Side-chain edits in an antibody Fv directed at a GvpL/GvpF gas vesicle protein

The site on this GvpL/GvpF family gas vesicle protein from Streptomyces posed a problem of mixed chemistry. Its helices and loops presented leucines among arginines, glutamates and histidines, so a binder had to cover nonpolar surface while leaving charged and polar groups with partners or access to water. The structures and effects described here all came from computational prediction, and binding was never measured.

Target sequence: MTEVITYAYAVARDTDGVLEAELSGLPGVADAPVHLVHTRHCDDEVAAASPVPAQDFQEAALRTHLEDLDWLESVARAHHRVIEALAARTTVLPLRLATVVAA

Starting Fv: VH: EVQLVQSGAEVKKPGESLRISCKGSGYSINGIFIEWVRQMPGKGLEWMGDILLQISLTNYSPSFQGHVTISADKSISTAYLQWSSLKASDTAMYYCARSTILDDGILEYWGQGTLVTVSS VL: DIVMTQTPLSLPVTPGEPASISCKSSQSLEDPFSDTNELTWYLQKPGQSPQLLIYWASNRYSGVPDRFSGSGSGTDFTLKISRVEAEDVGVYYCQNTLSAVSTFGQGTKLEIK

A model of the two together, with the target as the first chain:
């Protein structure tokens, strides 16, 4: 019940490793912390991401939550808030809303 | 059966306003994006932007930001593309297409297109 | 924005011969946490709306003949037709479906010569 999966916001380059401090205290989707995680493609490519409850964000749960407008608006606002905070600091590639990766 | 039916062809003069529509049927609006694609005569496809119908959340290509308005009336499952002042360069075929939030922007269903002609 | 570059832009083919279309992106289309590549292929036959062919770089959409195949990862993708048929005539487009701002390639016009 406490299993988490990854919610991804954006991709960026962070060769200096200082960008994560700029995200300190920024609440993400589901009030989760926002972190930079290295992607699988190259060393300096990072994704801004949050750990989110699998019970709320796995595909079956998402289908149910998409009927809840307040929930959907809260996810969209948090998604855009994180992207705006990153874009104020660096060039980012925003990802589509509700980009999640299981396990 | 999923269908997207677009409003009919338009012939306009520069400076006129226009709103074209894309009405969907055969699906719940939950998690549905309607995406707009321009095709100028003899040219390729250009993504213009999209709207998440449930909450009217829009996203625009930088090339079209400020030049068109995307909107929706979710009570009738309809998305709109609108110009406040048409230019001759707006002459094109305009398609709507549907994706879902869960399908990562894959455009499985397309409307028949609306031909817009803007000439003096 | 991610720039999508298709080559060739024009592809005359003799029926029964193979065809290959390249699509290159200015940034990786790989999902940050999986092996999924968010690259989609469409065919627009003359006078028709575009139709979905391939999603996630290599998955054929329902009803698409198995002579169509997609491959590639990261920034470099290919659509192949093993034996071109007359009904394959049209313009082929790749699309970035990873980022919030989506982009199409310029299109490749496939013609029978």
């Amino acid at each position: 019940m406490t299993e988490v999966i990854t919610y991804a916001y954006a991709v960026a380059r962070d060769t200096d490793g200082v960008l994560e401090a700029e995200l300190s205290g920024l609440p993400g989707v589901a009030d989760a912390p926002v972190h930079l995680v290295h992607t699988r493609h190259c060393d300096d490519e990072v994704a801004a991401a949050s750990p989110v409850p699998a019970q709320d964000f796995q595909e079956a749960a998402l289908r149910t939550h998409l009927e809840d407008l307040d929930w959907l608006e809260s996810v969209a606002r948090a998604h855009h808030r994180v992207i705006e905070a990153l874009a104020a600091r660096t060039t980012v590639l925003p990802l589509r809303l509700a980009t999640v990766v299981a396990a | 059966e999923v269908q997207l039916v677009q409003s009919g062809a338009e012939v306009k003069k520069p400076g006129e306003s226009l709103r074209i529509s894309c009405k969907g049927s055969g699906y719940s609006i939950n998690g549905i994006f309607i995406e707009w694609v321009r095709q100028m005569p003899g040219k390729g496809l250009e993504w213009m932007g999209d709207i998440l119908l449930q909450i009217s959340l829009t996203n625009y290509s930088p090339s079209f930001q400020g030049h068109v308005t995307i909107s929706a009336d979710k009570s009738i499952s309809t998305a709109y593309l609108q110009w406040s002042s048409l230019k001759a360069s707006d002459t094109a075929m305009y398609y709507c297409a549907r994706s879902t939030i869960l399908d990562d922007g894959i455009l499985e269903y397309w409307g028949q297109g609306t031909l817009v002609t803007v000439s003096s | 924005d991610i720039v999508m570059t298709q080559t060739p832009l024009s592809l005359p083919v003799t029926p029964g011969e193979p065809a290959s279309i390249s699509c290159k992106s200015s940034q990786s289309l790989e999902d940050p946490f999986s092996d999924t590549n968010e690259l989609t292929w469409y065919l627009q036959k003359p006078g028709q709306s575009p139709q979905l062919l391939i999603y996630w770089a290599s998955n054929r959409y329902s009803g698409v003949p198995d002579r169509f195949s997609g491959s590639g990862s990261g920034t470099d993708f290919t659509l192949k037709i093993s034996r071109v048929e007359a009904e394959d005539v049209g313009v082929y487009y790749c699309q970035n479906t990873l980022s919030a701002v989506s982009t199409f390639g310029q299109g490749t016009k496939l013609e029978i010569k």

Numbering is sequential along each chain, and residues given without a chain name belong to the target. In the starting model, the heavy-chain loops lay against helical residues from L62 to H80, and heavy-chain E35 formed a salt bridge with R96. The light-chain loops covered L93 to L95 and the region around R40 and H41. Each step edited the best design so far, called the reference, which was initially the starting Fv.

Step 1, heavy-chain D104L in CDR-H3, was predicted to impair binding. The aspartate had only grazed R96, and the leucine made similarly marginal contact with R96 and L97. Removing a negative charge near an arginine may have cost some attraction, but the contacts gave no clear explanation.

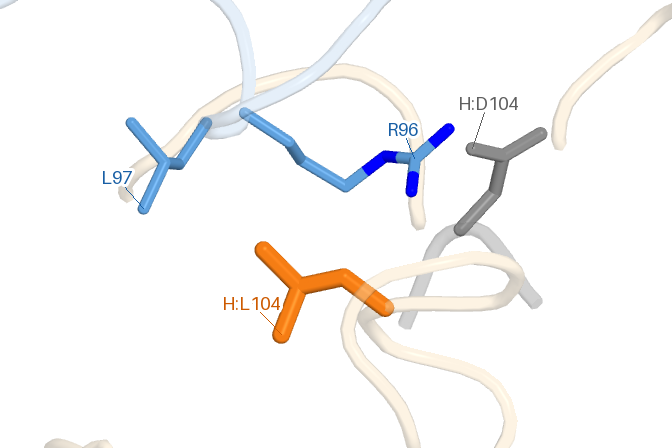
Heavy-chain D104L is shown with the old side chain in gray, the new one in orange, and target R96 and L97 in blue. Throughout, dashed lines are the polar contacts of just the one model drawn; the text follows the consensus of the predictions, so the two can differ.

Step 2, light-chain T97D/A100Y in CDR-L3, gave a poorer predicted binder. The aspartate's backbone formed a hydrogen bond to R96, while the tyrosine kept the alanine's backbone bond to P94 and reached H80, I83 and R96. However, heavy-chain I55 lost L72 and heavy-chain I101 lost A98, suggesting that the local gains disturbed the fit elsewhere.

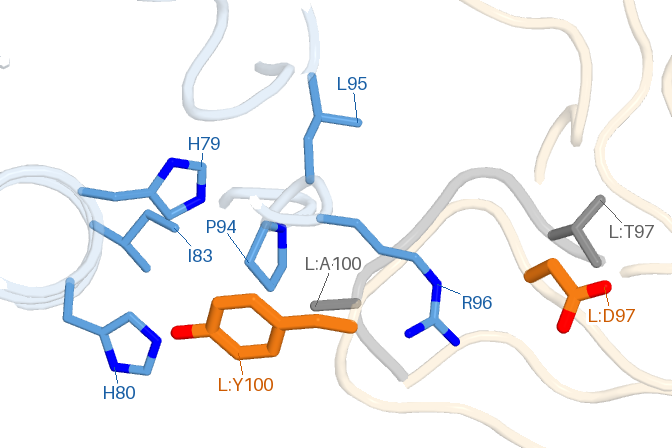
Light-chain T97D/A100Y is shown with target H80, I83, P94 and R96.

Step 3, heavy-chain L57Y/T100Y/D104L with light-chain A100I, was predicted to improve binding and became the reference. In CDR-H2, where leucine had contacted only H80, heavy-chain Y57 lay against A76, H80 and L97 and hydrogen-bonded to the histidine, a natural role for a ring bearing a hydroxyl. Heavy-chain Y100 replaced an unengaged threonine, hydrogen-bonding to R63 and touching L66, and heavy-chain L104 rested on R96. Light-chain I100 kept the P94 backbone bond and added nonpolar contact with L95. No single edit could be credited, although heavy-chain D104L had been unfavorable alone.

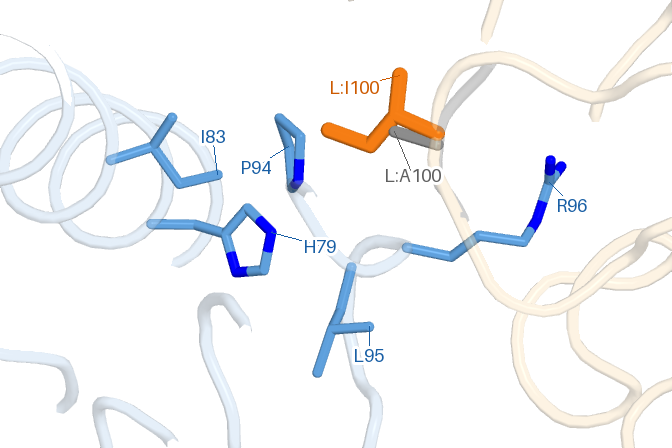
Light-chain A100I is shown with target P94, L95 and R96.

Step 4, heavy-chain I101M/L102F/L104G with light-chain S99R, produced a poorer predicted binder than the new reference. In CDR-H3, the methionine lost the isoleucine's contact with L97 and the glycine scarcely reached R96, although the phenylalanine added E59 and L66. The arginine touched L93, as the serine had. Thinner coverage of R96 and L97 may have outweighed the extra helical contact.

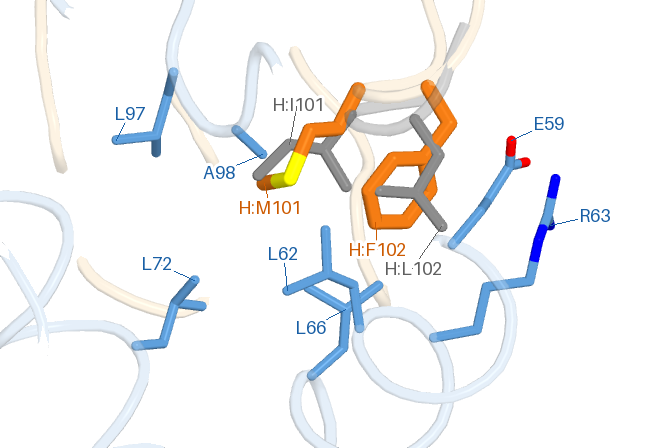
Heavy-chain I101M/L102F is shown with target E59, L62, R63, L66, L97 and A98.

Step 5, heavy-chain Y57P/L104I, was predicted to impair binding severely. Neither new residue held a stable contact, so the tyrosine's interactions with A76, H80 and L97 disappeared along with the leucine's contact with R96. Proline lacks the reach of tyrosine and may also have constrained CDR-H2.

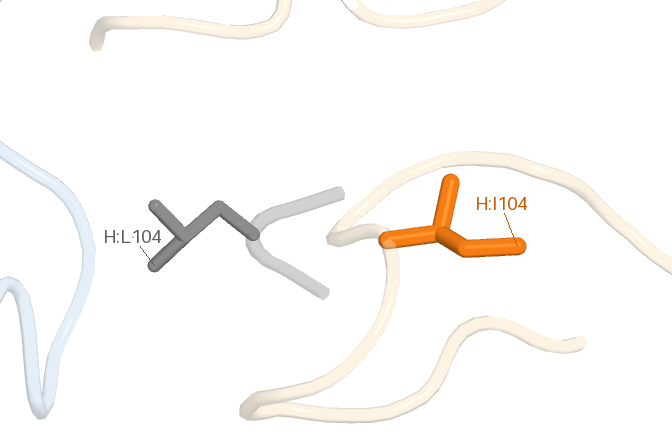
Heavy-chain L104I is shown with the old binder laid onto the new pose and no target residue near enough to draw.

Step 6, heavy-chain L52S/Y57W with light-chain L98F/I100L, yielded a much poorer predicted binder. The serine gave up the leucine's nonpolar contact with L72, and the tryptophan retained A76 and L97 but not H80. Light-chain F98 added L93, whereas light-chain L100 lost L95. R96 also exchanged its salt bridges with heavy-chain E35 and D50 for pairing with light-chain E38, so the penalty had several possible sources.

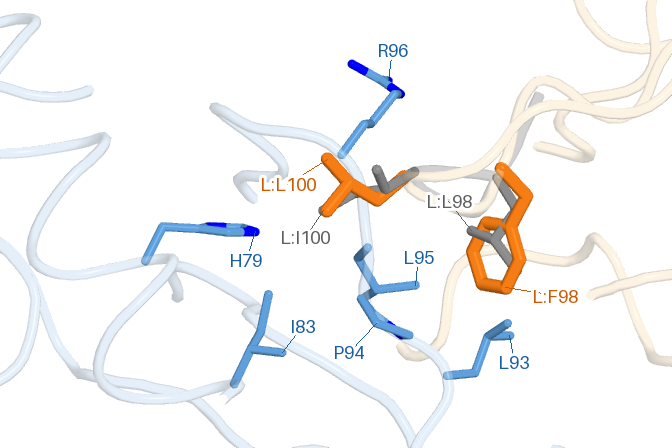
Light-chain L98F/I100L is shown with target L93, P94, L95 and R96.

Step 7, heavy-chain G31N/Y57F with light-chain S28D/I100L, was predicted to impair binding greatly. The asparagine in CDR-H1 engaged L66 and E67, where glycine had only brushed L66. However, the phenylalanine lacked the hydroxyl to bond with H80, which paired with heavy-chain N59 instead. The aspartate lost the serine's hydrogen bond to H41, the leucine again missed L95, and these losses together may have exceeded the gains.

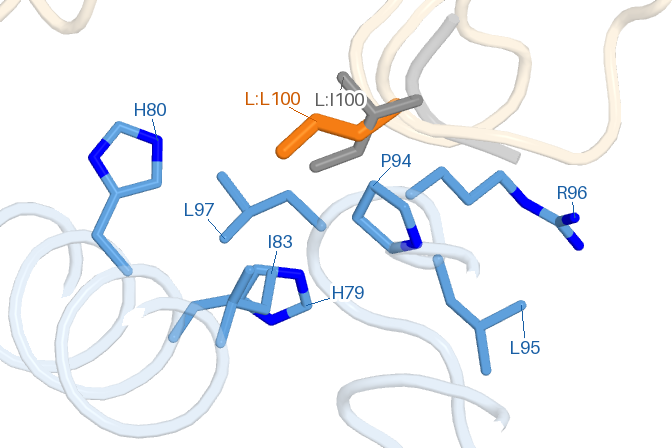
Light-chain I100L is shown with target H80, I83, P94 and L95.

Step 8, heavy-chain I55P with light-chain F33L, gave a poorer predicted binder. The proline preserved contact with L72 and E73, but neighboring heavy-chain Q54 lost L72 and its hydrogen bond to the L66 backbone. In CDR-L1, the smaller leucine kept T6, A8 and V101 while releasing V37, A47 and A49. Either edit could have been responsible.

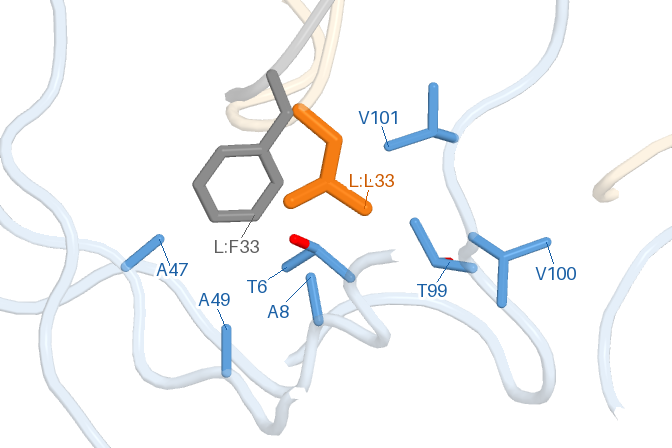
Light-chain F33L is shown with target T6, A8, A47, A49 and V101.

Step 9, heavy-chain Y100S/L104D, left predicted binding essentially unchanged, and the reference was kept. The serine lost the tyrosine's interactions with R63 and L66, and the aspartate only skimmed R96, while heavy-chain L102 picked up L66. These bulky CDR-H3 side chains thus appeared dispensable as a pair, pointing to heavy-chain L57Y, light-chain A100I or both as the likelier source of the gain in step 3.

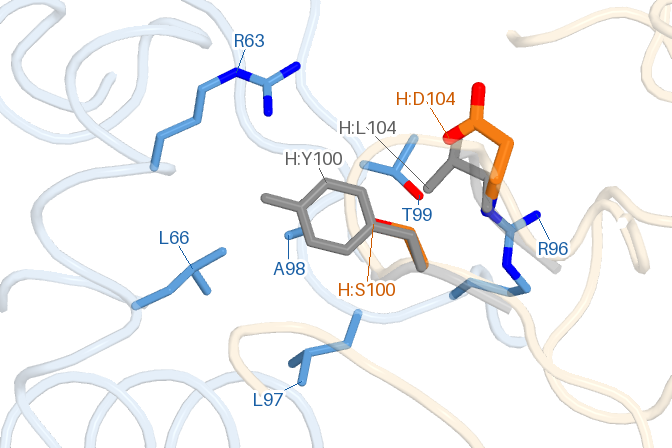
Heavy-chain Y100S/L104D is shown with target R63, L66 and R96.

Step 10, heavy-chain L52G with light-chain I100P, made a far poorer predicted binder. The glycine had no side chain to meet L72. The proline touched P94, L95 and R96, but the backbone bond to P94 was gone, as expected for a residue without an amide hydrogen. The salt bridge from heavy-chain E35 to R96 was also lost.

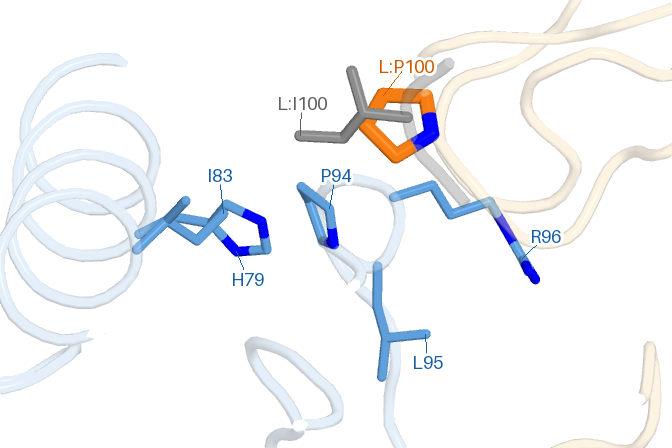
Light-chain I100P is shown with target P94, L95 and R96.

Step 11, heavy-chain Y57F/I101L with light-chain D31A/P32M, was predicted to impair binding. The phenylalanine again lacked the H80 hydrogen bond, and the leucine lost L66. In CDR-L1, the alanine remained as peripheral as the aspartate, and the methionine traded the proline's contacts with A47 and L95 for V11 and T39. As in step 6, R96 left its heavy-chain partners for light-chain E38, possibly a less favorable arrangement.

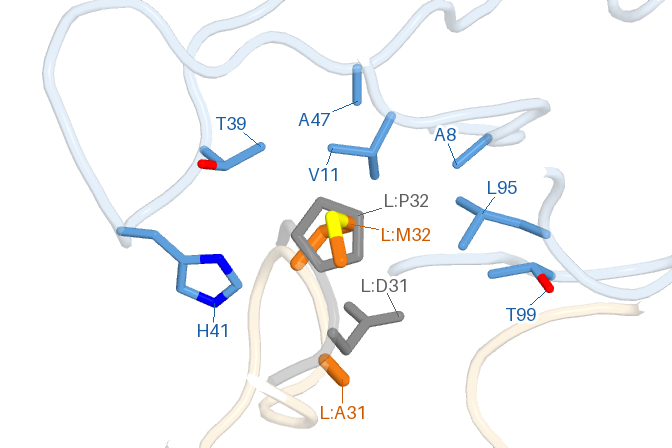
Light-chain D31A/P32M is shown with target V11, T39, A47 and L95.

Step 12, heavy-chain L52R with light-chain E30D/L98A/S99P, resulted in a much poorer predicted binder. The original residues had contacted L72, R40, H41, L95 and L93, but the edited Fv could not be placed reliably, so its contacts were unknown. A charge facing nonpolar L72 was one plausible cause among several.

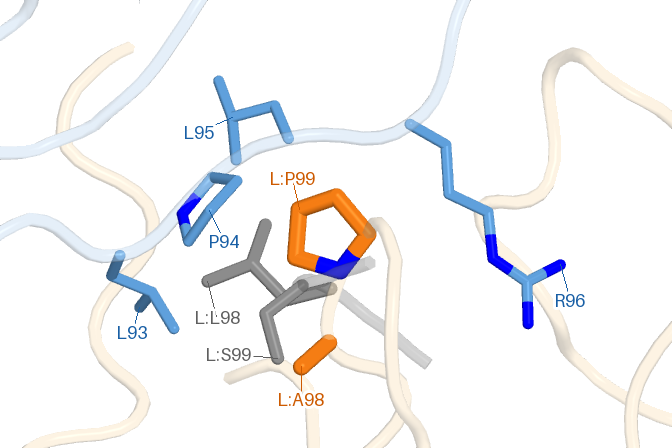
Light-chain L98A/S99P is shown with target L93, P94, L95 and R96.

Step 13, heavy-chain Q54T with light-chain F33L, gave a better predicted binder, and both edits were carried forward. The threonine kept L69 but lost L72 and the bond to the L66 backbone, and the leucine shed the same contacts as in step 8. Light-chain E30 gained a hydrogen bond to H41, but the contacts did not readily explain the improvement. Since steps 8 and 13 shared the light-chain edit, their difference lay in the accompanying CDR-H2 edit.

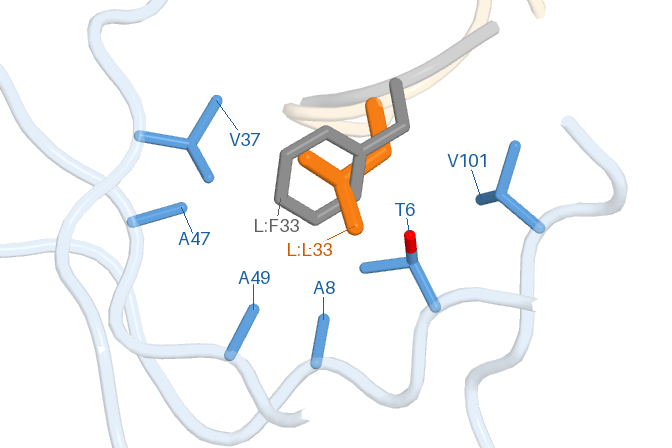
Light-chain F33L is shown with target T6, A8, V37, A47, A49 and V101.

Step 14, light-chain D31I, was predicted to improve binding and entered the reference. The aspartate had lain at the fringe of R40 and T99, whereas the isoleucine settled against T99. Heavy-chain L104 also reached T99, and light-chain L98 formed a backbone-to-backbone hydrogen bond with R96, although light-chain L33 left T6, A8 and V101. The branched nonpolar side chain may have helped seat the target loop between the antibody chains.

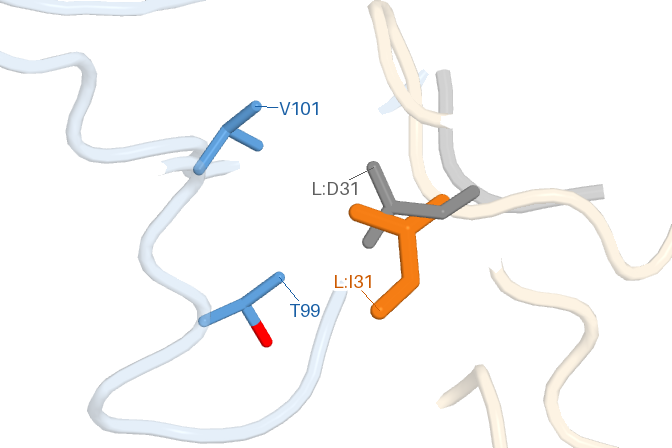
Light-chain D31I is shown with target T99 and V101.

Step 15, heavy-chain G31F/I101V, produced a poorer predicted binder. The phenylalanine found no lasting contact where glycine had brushed L66. The shorter valine kept L66 but no longer reached L97 or A98, suggesting that spanning the helix and loop had been useful.

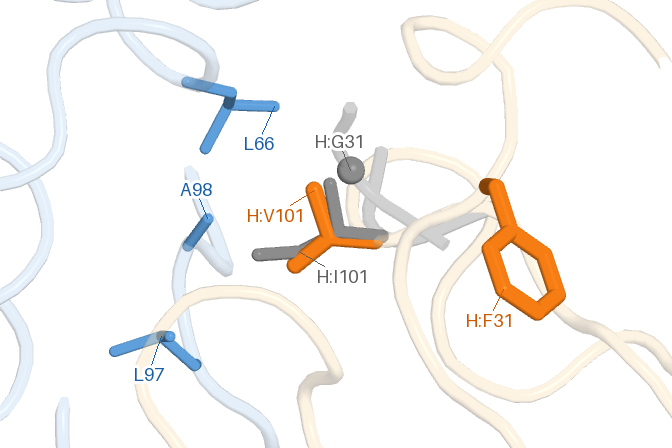
Heavy-chain G31F/I101V is shown with target L66, L97 and A98.

Step 16, light-chain I100M, was about neutral for predicted binding and was not adopted. The methionine retained the P94 backbone bond and exchanged contact with L95 for H80, apparently an even trade.

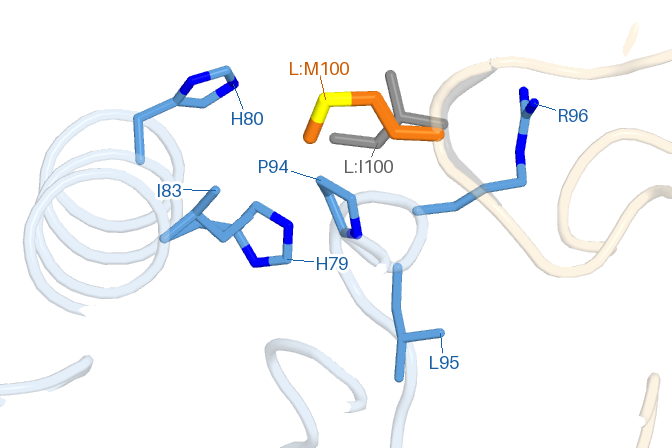
Light-chain I100M is shown with target H80, P94 and L95.

The best design overall was the reference from step 14, carrying heavy-chain Q54T/L57Y/T100Y/D104L and light-chain D31I/F33L/A100I. It was a far better predicted binder than the starting Fv, and its interface was modelled with confidence.

Final Fv: VH: EVQLVQSGAEVKKPGESLRISCKGSGYSINGIFIEWVRQMPGKGLEWMGDILLTISYTNYSPSFQGHVTISADKSISTAYLQWSSLKASDTAMYYCARSYILDLGILEYWGQGTLVTVSS VL: DIVMTQTPLSLPVTPGEPASISCKSSQSLEIPLSDTNELTWYLQKPGQSPQLLIYWASNRYSGVPDRFSGSGSGTDFTLKISRVEAEDVGVYYCQNTLSIVSTFGQGTKLEIK

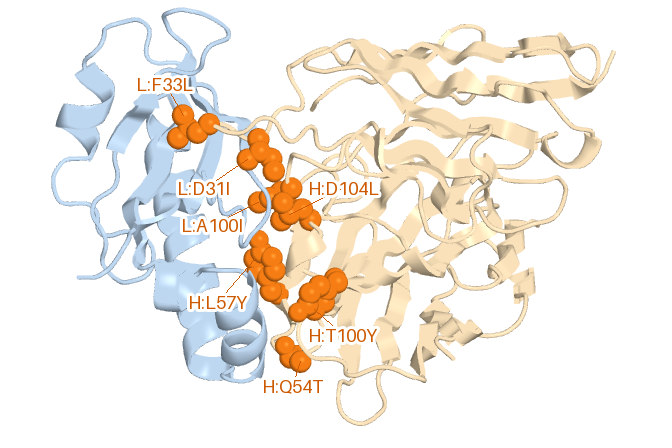
The whole final complex is shown with the target in pale blue, the binder in pale orange, and side chains that differ from the start as orange spheres.

Taken together, the predictions favored a close hold on the target loop from L93 to T99. This involved salt bridges from heavy-chain E35 and D50 to R96, backbone hydrogen bonds from light-chain positions 98 and 100, and isoleucine at light-chain 31, the only gain isolated by a single edit. Light-chain 100 accepted isoleucine or methionine, whereas leucine and tyrosine appeared only in poorer predicted binders. Along the helices, the favored designs had leucine at heavy-chain 52 against L72, tyrosine at heavy-chain 57 bonded to H80, and isoleucine at heavy-chain 101 spanning L66, L97 and A98, although these preferences were inferred from combined edits.

With the same caveat, the predictions disfavored small or charged residues at heavy-chain 52, new prolines in the contacting loops, and changes that drew R96 away from its heavy-chain partners. Added bulk and extra contacts did not by themselves ensure better predicted binding.